Side-chain changes in a minibinder against a winged helix-turn-helix protein

The target is a winged helix-turn-helix domain-containing protein from Lachnospiraceae.

Target sequence: MTVRELALNLADMTVHYGGHREELTKNESRILACLMRKELWTKEEIVEDLWSNSLYIDENTLYVNINRLRDKLKRMGAEGFIRTVRGVGYRL

Starting minibinder: SRARERRLMPRFNELEAQRRELRQALHEAKQNGDEEAVRRVQAEYNAVKEEISVALRALLEEREAQ

The two are predicted to dock like this:
Amino acid sequence: MTVRELALNLADMTVHYGGHREELTKNESRILACLMRKELWTKEEIVEDLWSNSLYIDENTLYVNINRLRDKLKRMGAEGFIRTVRGVGYRL
Amino acid sequence: SRARERRLMPRFNELEAQRRELRQALHEAKQNGDEEAVRRVQAEYNAVKEEISVALRALLEEREAQ
């Protein structure tokens, strides 16, 4: 799946951007897939989607995984792609 | 306005807290095989989701107007 030239491969859990490649965990892959499907996700919506896929995280774990995703995207030249919407959630 | 946003945020937070509790209750009901509880909690969950959609739209519209 591709959004803003980010290409996510869910089969091997890799993300590609600008000729760079990063490996993602299951949580990171699922979170990124959420953010790529629609413009805005509330924190609870993301957690719910992960629970539906047997990934039982809480808000603190979501926060940690978002920051790890941000670090990986930064290494690829996609810094700032994941934006926080204050008090609500995240968007691309 | 900022005053309207300050009233909308608590409503949104309350609804999201309700959704979180219902997500946990739904998970427990499914684990227990309690089909009646699953139906009841699922219906409550769906209703809260509709209220959240309305509250979120109002909150975001208020932020855009600022």

Every structure and outcome described here comes from computational prediction, and none has been measured.

1. M9T, in the binder's first helix, leaves predicted binding about the same as that of the starting design, which remains the baseline. M9 rests against target G87, whereas the shorter threonine has no steady partner. That contact appears to contribute little.

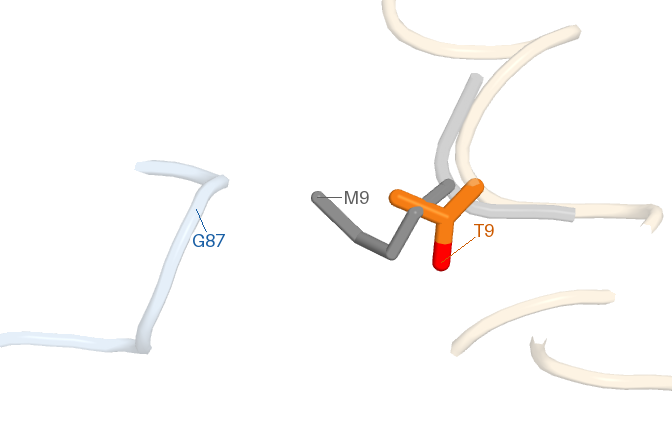
M9T near target G87, with the old side chain in gray, the new one in orange and the target in blue. Here and below, any dashes link polar atoms that lie close in one sampled model; a bond that most other predictions lack is treated as absent in the text.

2. R20E, also in helix 1, gives a far poorer predicted binder and is dropped. R20 lies against target E44 and forms a salt bridge with target E59. The mutant cannot be placed reliably on the target, plausibly because it brings a negative charge toward these glutamates.

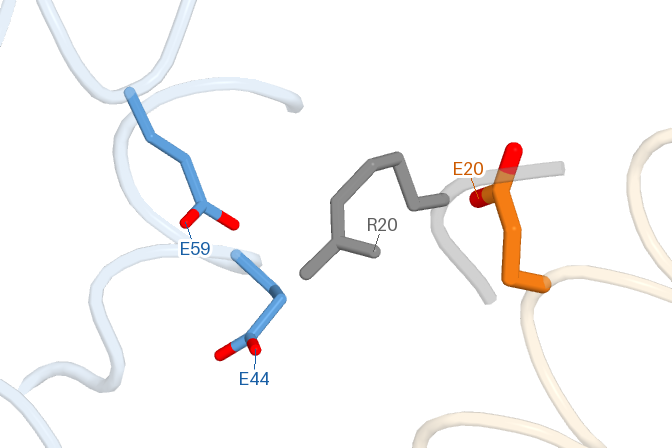
R20E with target E44 and E59.

3. With L56M in helix 2, the design is expected to be a weaker binder, so leucine stays. L56 sits against target V88, while methionine touches target T42 instead. The branched leucine may fit the nonpolar valine better than a flexible, unbranched chain does.

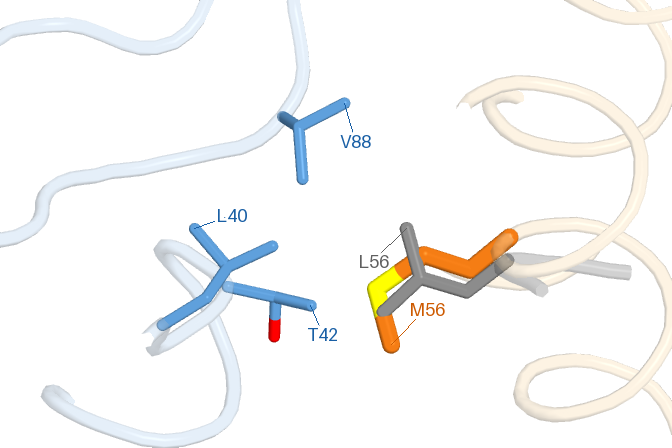
L56M with target L40, T42 and V88.

4. The helix 1 mutant E16R is expected to be a much weaker binder and is set aside. E16 hydrogen-bonds to target T42, and with arginine no dependable bound arrangement emerges. Replacing a hydrogen-bond acceptor with a longer, positive donor probably spoils this pairing, even though the target has acidic residues nearby.

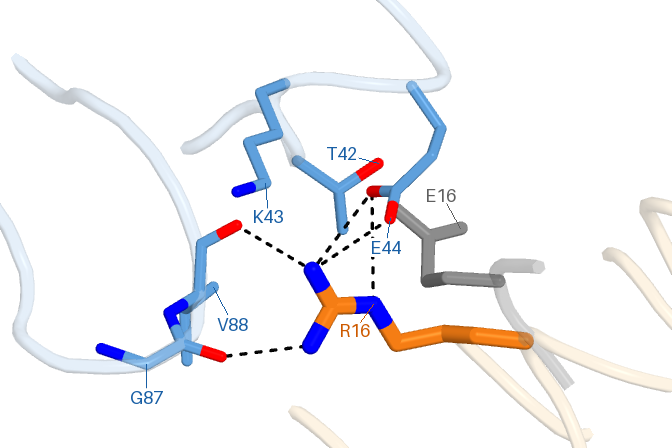
E16R with target T42, K43, E44, G87 and V88.

5. R63N, near the end of helix 2, makes a far poorer predicted binder, and the baseline stands. Despite their like charges, R63 lies against target R86 and hydrogen-bonds to its backbone. Asparagine, probably too short to reach, holds no steady contact. Binder M9 also loses target G87 and binder L56 loses target V88, suggesting that R63 helps seat the binder against this stretch.

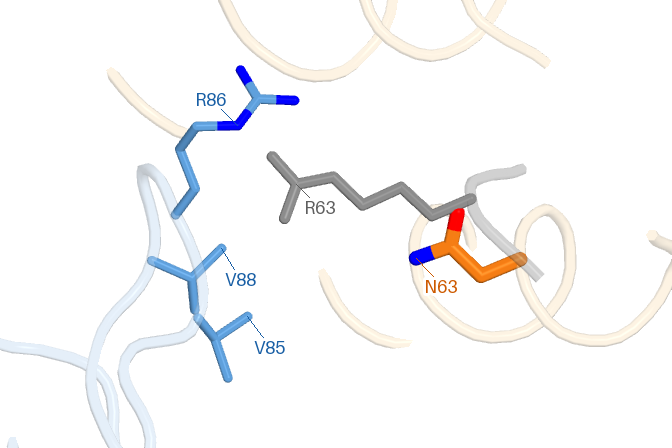
R63N with target V85, R86 and V88.

6. L56Y is expected to be a much weaker binder and is not kept. Tyrosine trades leucine's contact with target V88 for target L40 and T42, while binder Q24 gains contact with target W51. New contacts need not mean a better fit, and the bulky ring may shift how the binder sits.

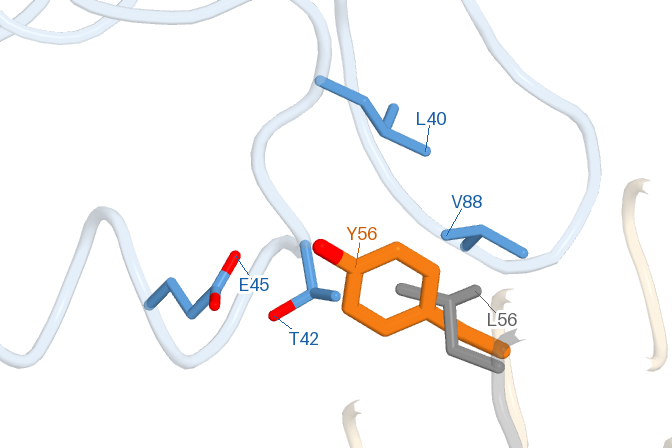
L56Y with target L40, T42, E45 and V88.

7. R23E, in helix 1, yields a far poorer predicted binder and is discarded. R23 nestles among target E44, V47, E48 and W51, forming a salt bridge with E44. The mutant's placement is uncertain, but a shorter, negative side chain would likely lose packing and repel the glutamates.

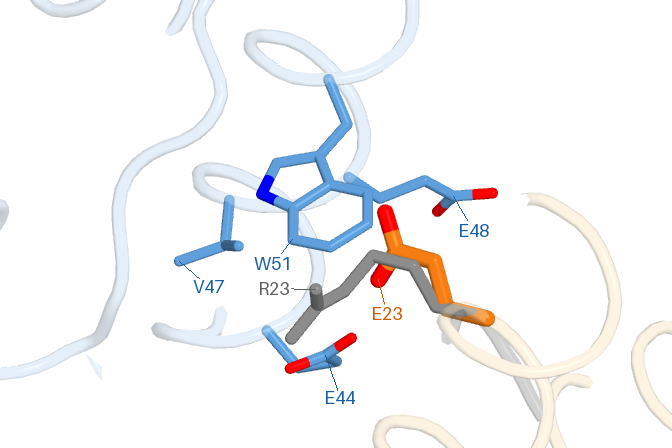
R23E, superimposed on the baseline pose, with target E44, V47, E48 and W51.

8. After V38A in helix 2, predicted binding is essentially unchanged, and the baseline keeps valine. Neither side chain makes steady contact with the target, which fits the lack of effect.

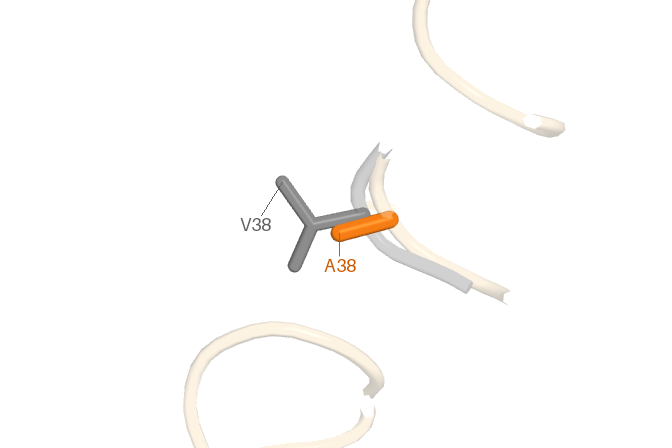
V38A, with no target residue near enough to draw.

9. The R20K mutant is expected to bind about as well as the baseline, which retains arginine. Lysine only grazes target E44 and lacks the salt bridge to target E59. Taken with R20E, this suggests that the particular bridge matters less than having a charge compatible with the acidic patch.

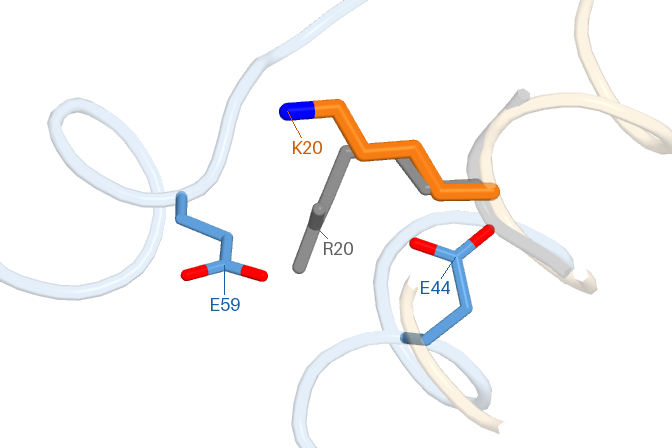
R20K with target E44 and E59.

10. L56F produces a much poorer predicted binder and is dropped. Phenylalanine keeps the contact with target V88 and adds target L40 and T42, but binder R63 no longer lies against target R86. Since both aromatic replacements fare badly, ring bulk is a likelier cause than tyrosine's hydroxyl.

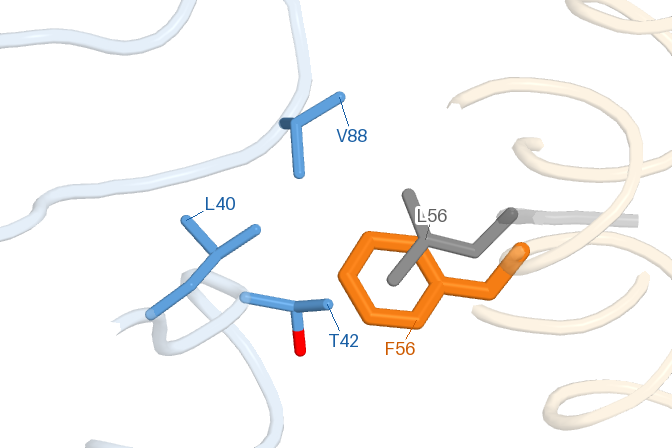
L56F with target L40, T42 and V88.

11. With R23K, the design is expected to be a far weaker binder, so arginine stays. Lysine preserves the charge, yet the mutant finds no reliable position on the target. Arginine's broad, flat guanidinium group may be needed to pair with target E44 while the side chain fits against target V47, E48 and W51. The same swap can thus be tolerated at one position and costly a helical turn away.

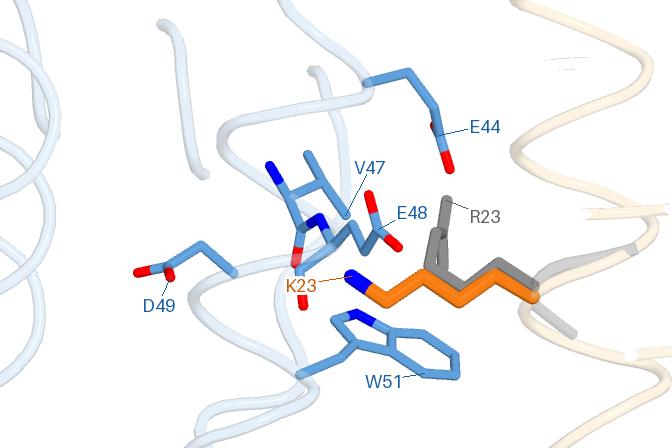
R23K, superimposed on the baseline pose, with target E44, V47, E48, D49 and W51.

12. F12L, in helix 1, is a far poorer predicted binder and is not retained. F12 covers target T42 and V88, and with leucine the bound arrangement becomes uncertain. Nonpolar character alone seems insufficient, and the ring's size and flat face probably matter.

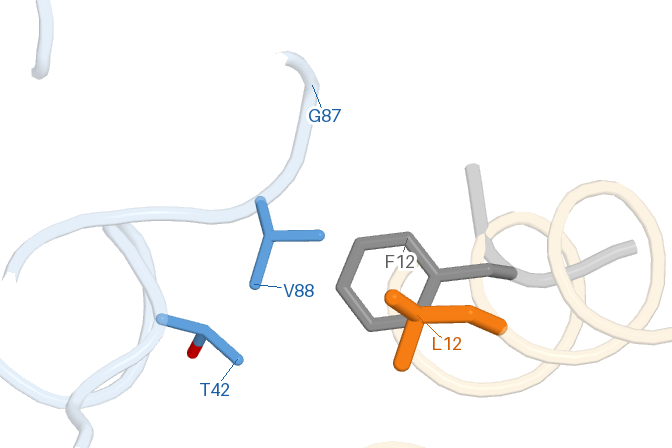
F12L with target T42, G87 and V88.

13. Q24I, in helix 1, is expected to be a stronger binder and becomes the baseline. Glutamine only brushes target W51, whereas isoleucine settles against it. Covering the tryptophan ring with a nonpolar side chain is the likely source of the gain.

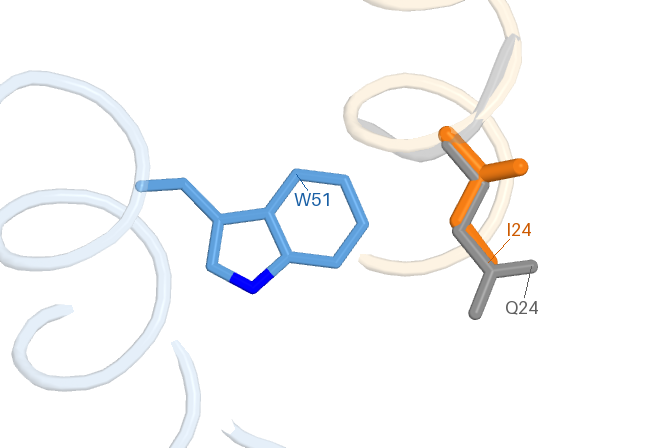
Q24I with target W51.

14. Adding Y45L in helix 2 gives a better predicted binder, and the mutation joins Q24I in the baseline. Tyrosine lies against target E48 and hydrogen-bonds to it, while leucine hardly reaches it. Binder R19 and K49 now form salt bridges with E48, and R19 gains contact with target E45 while giving up its hydrogen bond to target T42. Removing the tyrosine may open E48 to charged partners.

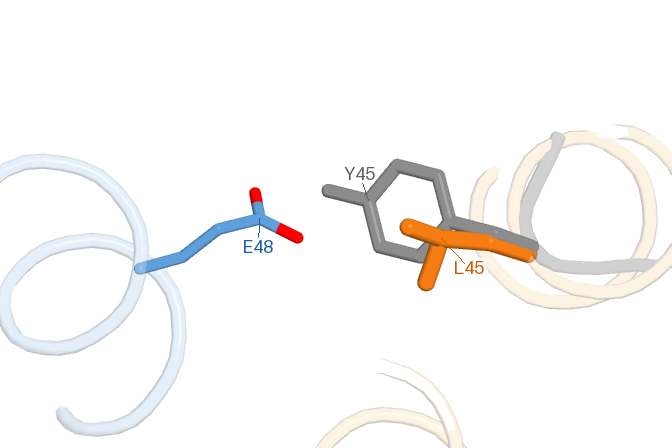
Y45L with target E48.

15. R20E, now made on the updated baseline, is a far poorer predicted binder and is discarded. Where arginine touches target E44 and pairs with target E59, glutamate puts a like charge near both. Binder E16 moves against E44 but loses its hydrogen bond to that residue's backbone. Binder R19 loses its packing with E44, and binder R23 its salt bridge. Repulsion appears to disturb the surrounding network.

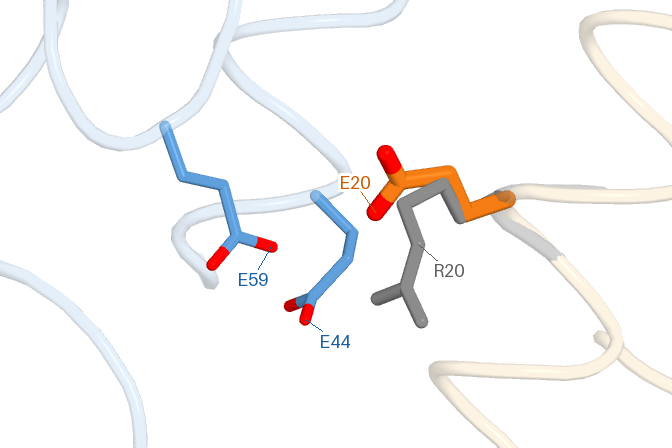
R20E with target E44 and E59.

16. The helix 1 mutant P10G is expected to be a stronger binder, and it becomes the baseline. Neither residue has a steady target partner, so the contacts do not explain the gain. Removing proline might relieve a distortion in the helix, although glycine is itself a poor helix former.

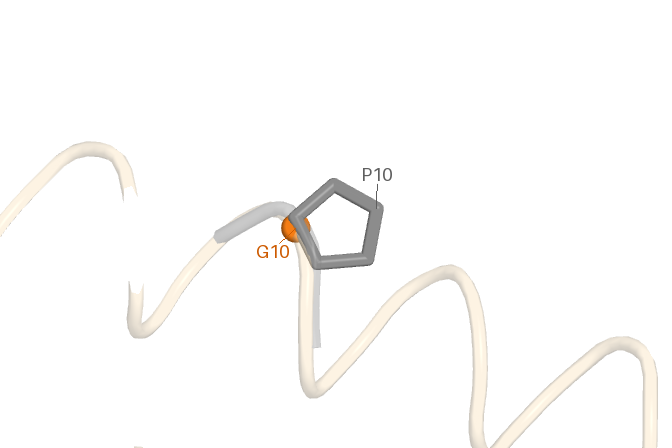
P10G, with no target residue near enough to draw.

17. R23Y gives a much poorer predicted binder, leaving the baseline in place. Tyrosine still touches target E48 and W51 and adds a hydrogen bond to target S52. However, the salt bridge to target E44 and the contact with target V47 disappear, as does binder E16's hydrogen bond to the E44 backbone. A flat group without the charge seems to serve no better than lysine's charge without the shape.

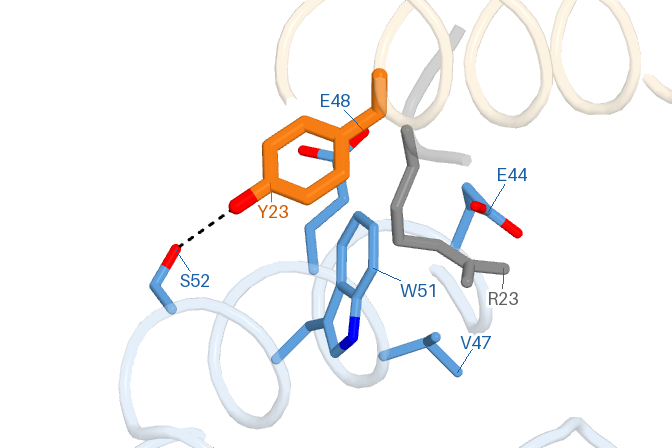
R23Y with target E44, V47, E48, W51 and S52.

The best design overall carries P10G, Q24I and Y45L. It is expected to be a far stronger binder than the starting design, and its interface is predicted with confidence.

Final minibinder: SRARERRLMGRFNELEAQRRELRIALHEAKQNGDEEAVRRVQAELNAVKEEISVALRALLEEREAQ

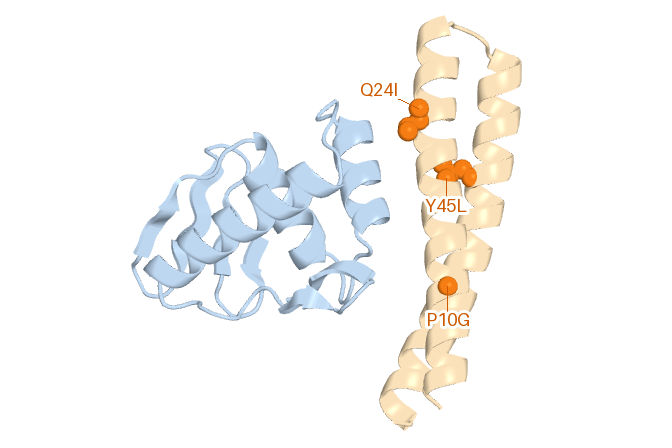
The final complex, with the target in pale blue, the binder in pale orange and the changes P10G, Q24I and Y45L as orange spheres.

Against this target, the predictions favor positive side chains facing the acidic helix that bears target E44 and E48. Binder position 23 calls for arginine, apparently for both charge and shape, while position 20 accepts arginine or lysine. Leucine is preferred to tyrosine at binder position 45, probably because it lets binder R19 and K49 pair with target E48. Binder position 16 favors glutamate over arginine, with hydrogen bonds to target T42 and the backbone of target E44.

Around this polar center, the predictions favor well-fitted packing: binder F12 on target T42 and V88, binder L56 on target V88, and binder I24 on target W51. The long binder R63 is favored for reaching the backbone of target R86. Binder H27, against target W51 and Y56, and binder E5, paired with target R86, also sit at the interface, but their importance is untested. Among binder positions without target contacts, glycine is preferred to proline at 10.

The binder substitutions that the predictions advise against are glutamate at 20 or 23, lysine or tyrosine at 23, arginine at 16, leucine at 12, asparagine at 63, and methionine or especially an aromatic ring at 56.